# Redesigning an antibody against a ParE-like toxin

The target is the ParE-like toxin of a Cupriavidus toxin/antitoxin system: MKLLWTPQALKQRIAIRSFIAQHDPIAAVRMERRLNEAAARLLHFPELGTASRCTGAREYVAHEHYRLIYEFNEGVIWIIGIAHTSRRSL

The starting antibody Fv, with heavy (HC) and light (LC) chains each numbered sequentially: VH: EVQLQQSGAEIVRSGASVKLSCAASGFTYGDPFIHWVKQRPEQGLEWIGWIYLYNGRTAYAPKFQGKATMTADTSSNTAYLQLSRLTSEDTAVYFCNGDLPWFGPDAESYWGQGTTLTVSS VL: DVLMTQTPLSLPVSLGDQASISCRSSQSLLNDFGENLLEWYLQKPGQSPKLLIYKASNRASGVPDRFSGSGSGTDFTLKISRVEAEDLGVYYCFQGYELPLTFGGGTKLEIK

Modelled complex:
């Protein structure tokens, strides 16, 4: 079982850290840790996220403000995006 | 600033094929899904489908199965819409649209300027 | 397919009036997170559509607060509290809940 981040999802994680750090650098570090811990939980429970009716990708609530968007295929979990919960879907 | 730049107007003969493009620029974190939307003259909006830019997965409205083929080039962040066996019913403006993930609560929707396709007999 | 029915098809108004546009879906648009996957767009003549409202009630960036969305499940409403000339055009609802994704038929907001 592997957990991988697409290049796009990695860029999104970095941008979220930078966005939060503009107002609260400590909160930014905490958020990045929470997102990584949420992704790590998917290694043990790959079907925790709810499958989208539109894309088939799964959404897992990592924080009240952020969801991990991921796919699980052939023993590999791909984190393909991070979405703010108040925004439109990916 | 994110922009979706679409290819220029096309006049194409009935029975031929055409390939329209939608290039995303000005973003590092673009929406992985690009939607294509058709609008015939003085008509409403019709959803054609979406393409997931990262891996090329697609979904099509049933009306466009066999008519439309969506592809993508992830290295250039460009989506393509190919229309085959053109008829007068394909004369329309074609838009691309992306819902880009922004990291705050505010939403932005990015639409291309539209590409006018005219199918001549 | 989720059928999106907009009423009215045409809405003549005077500037400064309140306008109300209805959209009804053939099934609930409420997802497992409690969000209504319903959007409102405005298309002005010769332009691309512009997002006004997402998730039924949230204004998109840069949209004036005279626009408000409401409703849940199958019944949704867009209200304009005081119509301005720049608000004229065709309004579309759109569901992002289930494939195929679908637009409503449109409502033309025009001056009496």
């Amino acid at each position: 079982m592997k957990l991988l981040w697409t290049p796009q999802a990695l860029k999104q994680r970095i941008a979220i850290r930078s966005f939060i750090a503009q107002h609260d650098p400590i909160a930014a570090v905490r958020m990045e840790r929470r997102l990584n811990e949420a992704a790590a939980r998917l290694l043990h429970f790959p079907e925790l996220g709810t499958a989208s009716r539109c894309t088939g990708a799964r959404e897992y609530v990592a924080h009240e403000h952020y969801r991990l968007i991921y796919e699980f295929n052939e023993g590999v979990i791909w984190i393909i995006g991070i979405a703010h919960t108040s925004r439109r879907s990916l | 600033e994110v922009q979706l730049q679409q290819s220029g107007a096309e006049i194409v003969r009935s029975g031929a094929s055409v390939k329209l493009s939608c290039a995303a620029s000005g973003f590092t974190y673009g929406d992985p899904f690009i939607h294509w939307v058709k609008q015939r003259p003085e008509q409403g909006l019709e959803w054609i489908g979406w393409i997931y830019l990262y891996n090329g997965r697609t979904a099509y409205a049933p009306k466009f199965q066999g008519k439309a083929t969506m592809t993508a080039d992830t290295s250039s962040n460009t989506a393509y819409l190919q229309l085959s066996r053109l008829t007068s019913e394909d004369t329309a403006v074609y838009f691309c649209n992306g819902d880009l993930p922004w990291f705050g609560p505010d939403a932005e929707s990015y639409w291309g300027q539209g590409t006018t396709l005219t199918v001549s007999s | 397919d989720v059928l999106m029915t907009q009423t009215p098809l045409s809405l003549p108004v005077s500037l400064g009036d309140q306008a109300s546009i209805s959209c009804r879906s053939s099934q609930s648009l409420l997802n497992d997170f409690g969000e209504n996957l319903l959007e409102w767009y405005l298309q002005k003549p010769g332009q691309s559509p512009k997002l006004l409202i997402y998730k039924a009630s949230n204004r998109a960036s840069g949209v004036p607060d005279r626009f408000s969305g409401s409703g849940s499940g199958t019944d949704f409403t867009l209200k304009i509290s005081r119509v301005e000339a720049e608000d004229l055009g065709v309004y579309y609802c759109f569901q992002g809940y289930e494939l195929p994704l679908t637009f409503g038929g449109g409502t033309k907001l025009e001056i009496k």

All structures and binding outcomes here are computational estimates, and none has been measured.

## 1. HC P32L

HC P32, in CDR-H1, grazes target Q8 and L90. What happens with leucine here?

Prediction: The design underperforms the start by far in silico. No reliable pose emerges, so contacts cannot explain why; proline may help shape the loop.

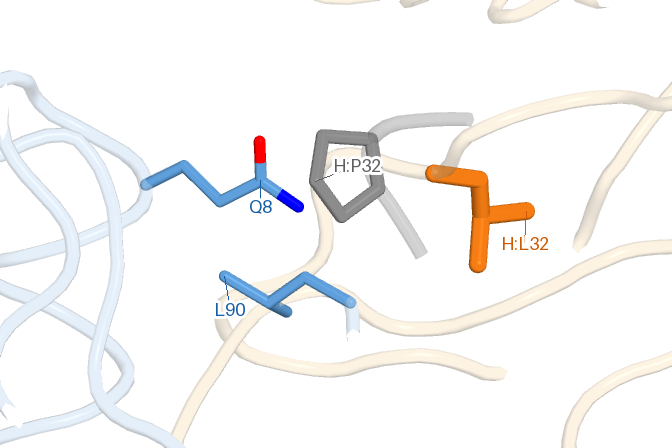
HC P32L on the earlier pose near target Q8 and L90, with the old side chain gray, the new orange and the target blue. Throughout, dashed lines are the polar contacts of just the one model drawn; the text follows the consensus of the predictions, so the two can differ.

## 2. HC F33Y, Y52F and P101I

HC F33 (CDR-H1) rests against target T55 and L90, HC Y52 (CDR-H2) meets target I80, and HC P101 (CDR-H3) brushes target R87. How do these three swaps fare together?

Prediction: They outperform the start in silico and are carried forward. In a shifted pose, HC Y33 hydrogen-bonds to target E71 and the backbone of G56 and A57. HC F52 lies against target E71, W78 and I80, and HC I101 against target C54 and T55, while bonds to target R87 and R88 are lost. The added hydroxyl plausibly satisfies polar groups while phenylalanine suits a greasy patch, but no swap is isolated.

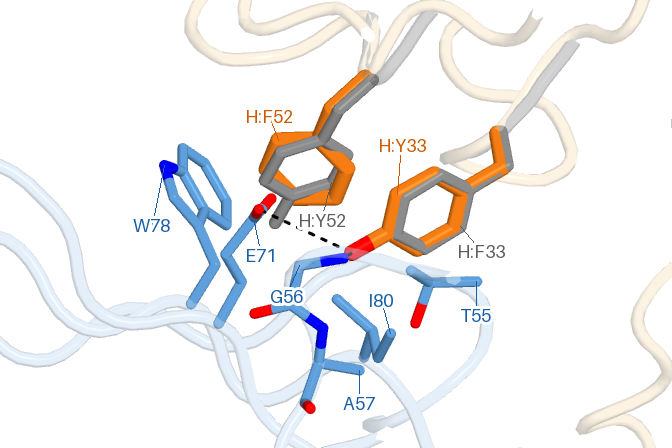
HC F33Y and Y52F on the new pose, with target T55, G56, A57, E71, W78 and I80.

## 3. LC D32E

LC D32, in CDR-L1, only skims target T50. Does a longer acid matter?

Prediction: It ties with the best design so far in silico and is not kept. Polar contacts change elsewhere, but LC E32 still just skims target T50, probably too lightly to count.

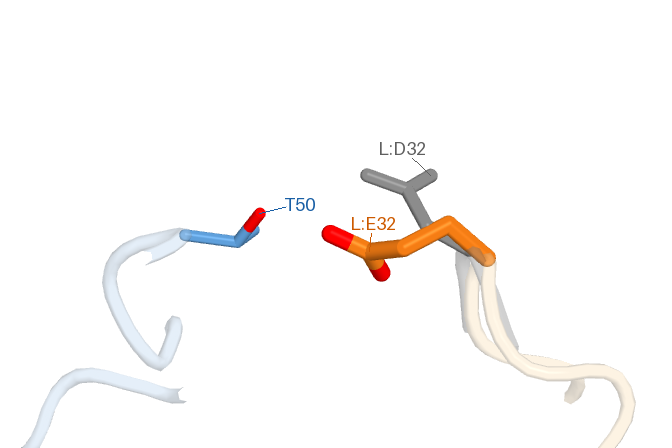
LC D32E beside target T50.

## 4. HC D31N and LC F33N

HC D31 (CDR-H1) grazes target Q8, while LC F33 (CDR-L1) leans on target E59 and R67. What if both become asparagine?

Prediction: This pair outperforms the best design so far in silico and is kept. The pose shifts: HC N31 still grazes target Q8, LC N33 has no lasting contact, and LC Y97 gains a backbone hydrogen bond to target R53. Shedding a charge or a bulky ring may let the antibody settle better; either swap could be responsible.

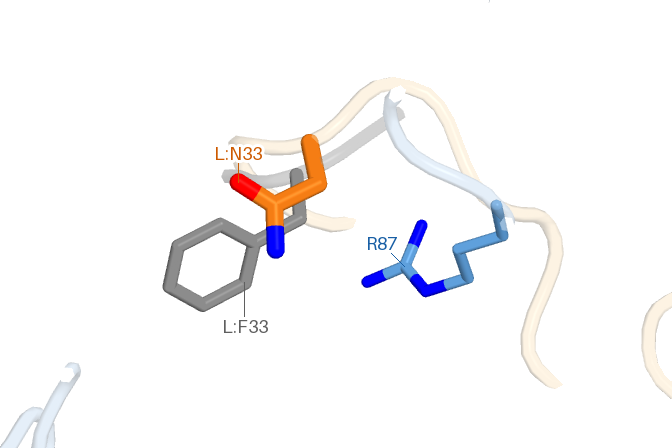
LC F33N on the new pose, near target R87.

## 5. HC L100V

HC L100, in CDR-H3, has no stable target contact. What does shortening it do?

Prediction: In silico, the design underperforms the best so far by a wide margin. HC V100 also lacks a partner, but the pose moves and HC Y33 loses its hydrogen bonds to target G56 and A57. Leucine may support the binding loops from within.

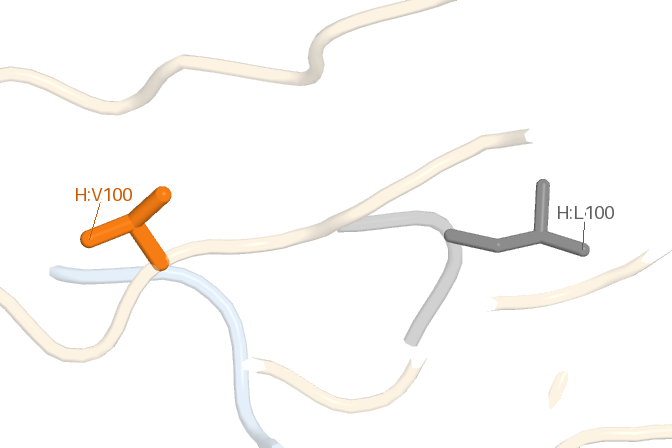
HC L100V on the new pose, with no target residue close enough to draw.

## 6. HC R57E

HC R57, in CDR-H2, forms a salt bridge with target E71 and rests on N73. What follows from reversing its charge?

Prediction: The swap heavily underperforms the best design so far in silico. The antibody docks differently, with HC E57 pairing with target R17. Repulsion from target E71 probably disfavors the earlier arrangement.

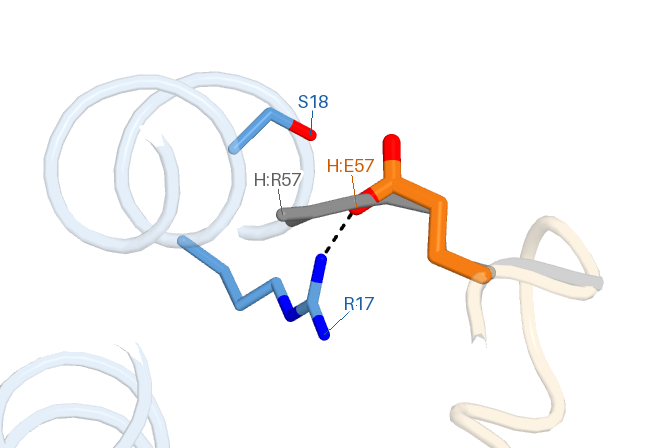
HC R57E on the new pose, with target R17 and S18.

## 7. HC T28Y

HC T28, in CDR-H1, lightly touches target K11. How does a large aromatic fare here?

Prediction: Tyrosine outperforms the best design so far in silico and is carried forward. It only brushes target P7 and Q8, but HC Y29 now presses on target K11, HC N31 gains a backbone hydrogen bond to target Q8, and HC R57 nestles against target E71. The benefit seems indirect, through better seating of other residues.

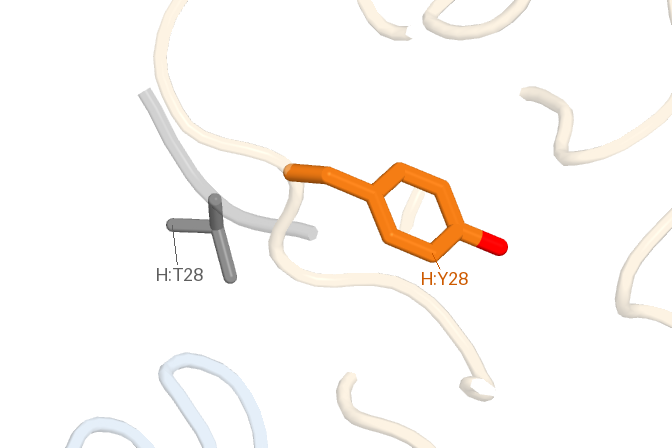
HC T28Y on the new pose, with no target residue within drawing range.

## 8. HC Y33F and F52Y

HC Y33 hydrogen-bonds to target G56, A57 and E71, and HC F52 contacts target E71, W78 and I80. What if both revert to their starting residues?

Prediction: The reversion underperforms the best design so far in silico, by a large margin. In a shifted pose, HC F33 touches target T55 and I80 without those hydrogen bonds, and HC Y52 retains only target I80. Hydroxyl placement appears to matter greatly, though the two positions are not tested separately.

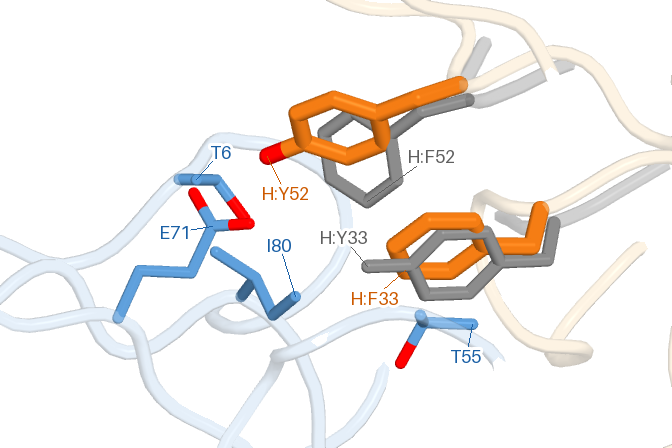
HC Y33F and F52Y on the new pose, with target T6, T55, E71 and I80.

## 9. HC G30M

HC G30, in CDR-H1, just reaches target Q8. What comes of adding a side chain?

Prediction: Methionine underperforms the best design so far in silico. Despite a backbone hydrogen bond to target Q8 and added contacts elsewhere, HC Y29 loses target P7 and HC Y33 loses target I80. Glycine may permit a loop shape that fits better.

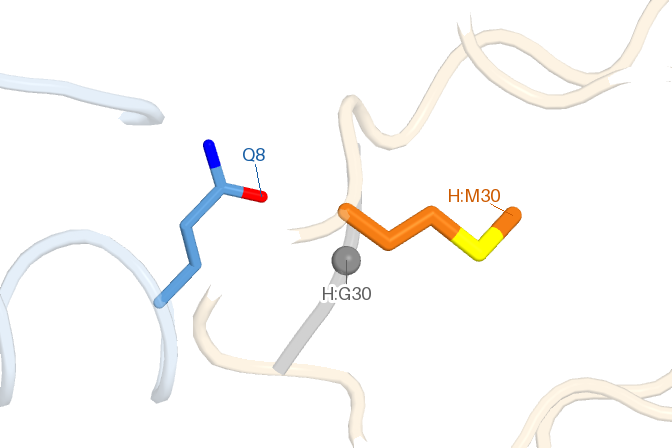
HC G30M beside target Q8.

## 10. LC D32E

LC D32 now has no lasting target contact. Does glutamate behave differently in this setting?

Prediction: The design is level with the best so far in silico and is set aside. LC E32 grazes target R53, apparently too loosely for their opposite charges to help.

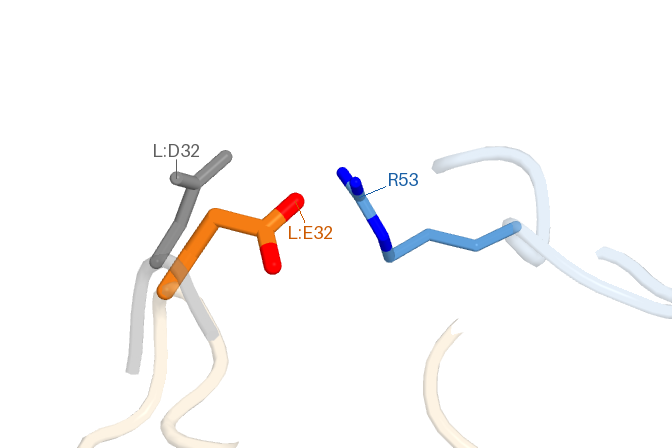
LC D32E near target R53.

## 11. LC Y54M

LC Y54, in the framework, brushes target R88. What does replacing its ring do?

Prediction: The swap matches the best design so far in silico and is not adopted. LC M54 holds no stable contact, suggesting that the earlier touch contributes little.

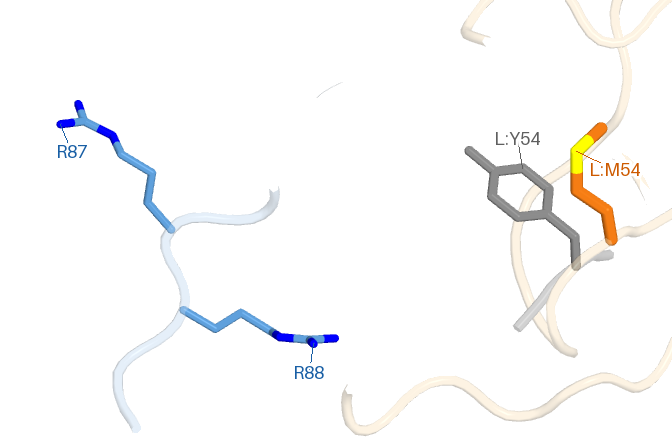
LC Y54M with target R87 and R88.

## 12. HC Y28M and LC E35V

HC Y28 skims target P7 and Q8, while LC E35 (CDR-L1) has no regular target partner. How do two aliphatic replacements fare?

Prediction: Together they underperform the best design so far in silico. HC M28 skims only target Q8, and LC V35 remains unpartnered. HC F103 gains contacts, but HC N31 loses its bond to target Q8, and packing loosens at target I80 and E71. Removing tyrosine may unseat CDR-H1, though the LC swap could contribute.

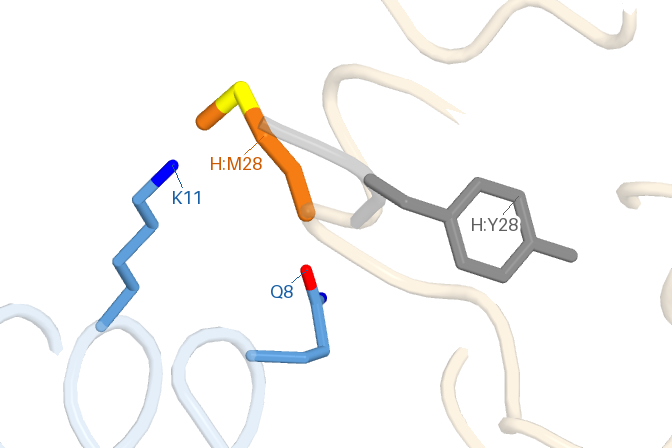
HC Y28M on the new pose, with target Q8 and K11.

## 13. HC G104M, HC E108P and LC L101P

In CDR-H3, HC G104 grazes target Q12 and HC E108 lacks a stable contact; LC L101 (CDR-L3) rests on target C54. What is the net effect of changing all three?

Prediction: They perform on a par with the best design so far in silico and are not kept. HC M104 meets target Q8, HC P108 stays unengaged, and LC P101 retains target C54. Added packing may be offset as LC Y97 loses its bond to target R53 and LC E35 nears the like-charged target E59.

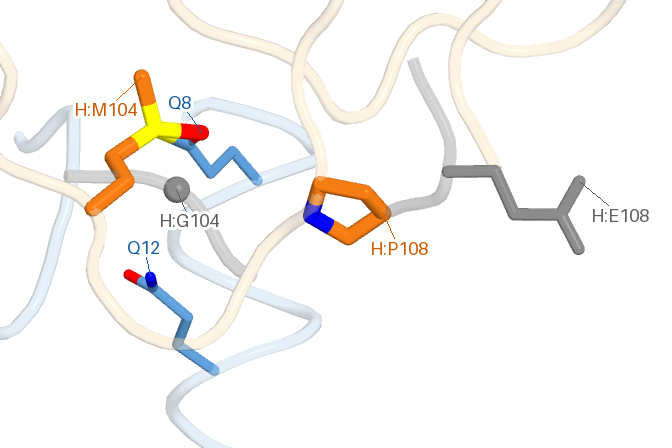
HC G104M and E108P with target Q8 and Q12.

## 14. HC F103L

HC F103, in CDR-H3, covers target I69, I80 and G81. How does a smaller hydrophobe compare?

Prediction: Leucine roughly equals the best design so far in silico, and phenylalanine stays. HC L103 merely brushes target I69, so the ring's packing seems dispensable.

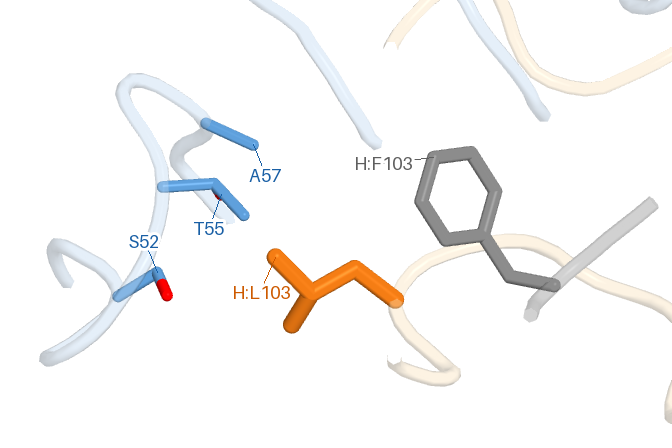
HC F103L on the new pose, with target S52, T55 and A57.

## 15. HC E108P and LC D32E

Neither HC E108 nor LC D32 consistently touches the target. Does swapping them together matter?

Prediction: In silico, the result is a tie with the best design so far, which stands. Neither new residue engages the target, which probably explains the indifference.

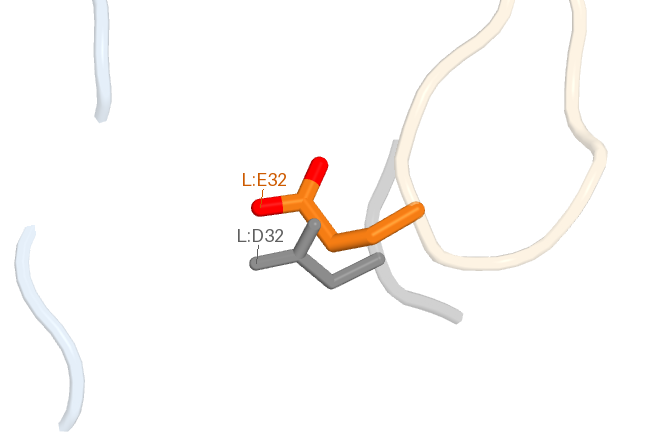
LC D32E, with no target residue near enough to show.

## 16. LC L30V and D32E

LC L30 and D32, both in CDR-L1, lack lasting target contacts. What if one shrinks and the other lengthens?

Prediction: The pair keeps pace with the best design so far in silico and is not retained. Both remain unengaged, and a new contact between HC W102 and target Q8 apparently adds little.

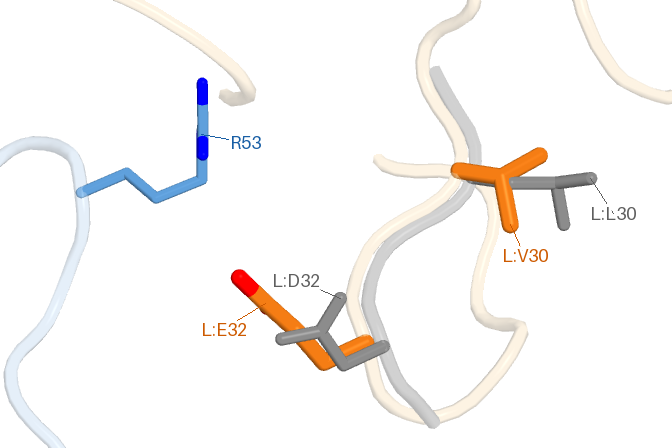
LC L30V and D32E near target R53.

## What this target wants

The best overall is design 7, which far outperforms the start in silico and has a confidently predicted interface.

Its sequence: VH: EVQLQQSGAEIVRSGASVKLSCAASGFYYGNPYIHWVKQRPEQGLEWIGWIFLYNGRTAYAPKFQGKATMTADTSSNTAYLQLSRLTSEDTAVYFCNGDLIWFGPDAESYWGQGTTLTVSS VL: DVLMTQTPLSLPVSLGDQASISCRSSQSLLNDNGENLLEWYLQKPGQSPKLLIYKASNRASGVPDRFSGSGSGTDFTLKISRVEAEDLGVYYCFQGYELPLTFGGGTKLEIK

It carries HC T28Y, D31N, F33Y, Y52F and P101I, plus LC F33N.

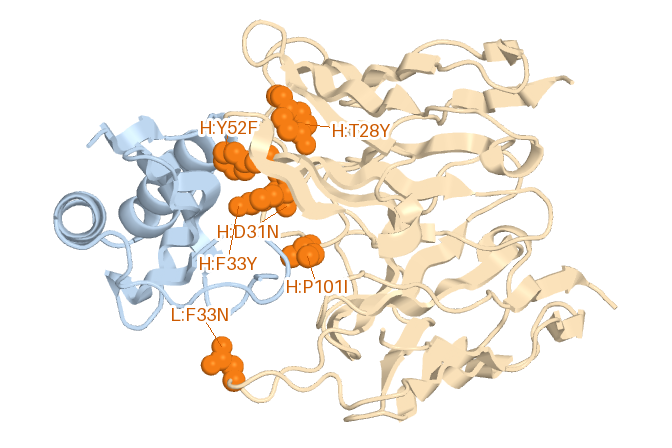
The final complex, with the target pale blue, the antibody pale orange and side chains that differ from the start as orange spheres.

The predictions favor an interface centered on target strand residues E71, W78 and I80 and the loop from R53 to A57. They prefer a hydrogen-bonding tyrosine at HC 33 together with a nonpolar phenylalanine at HC 52, and a positive arginine at HC 57 facing target E71.

On one flank, HC Y29 and N31 meet the target helix at P7, Q8 and K11, apparently helped by tyrosine at HC 28. On the other, aromatic LC Y97 and acidic LC E98 engage target R53, while hydrophobic LC L99 and L101 cover target C54.

LC 32, LC 54 and HC 103 tolerate the swaps tried without predicted gain. The predictions favor keeping HC G30, P32 and L100, which probably shape the loops, and avoiding both an acid at HC 57 and moving the hydroxyl from HC 33 back to HC 52.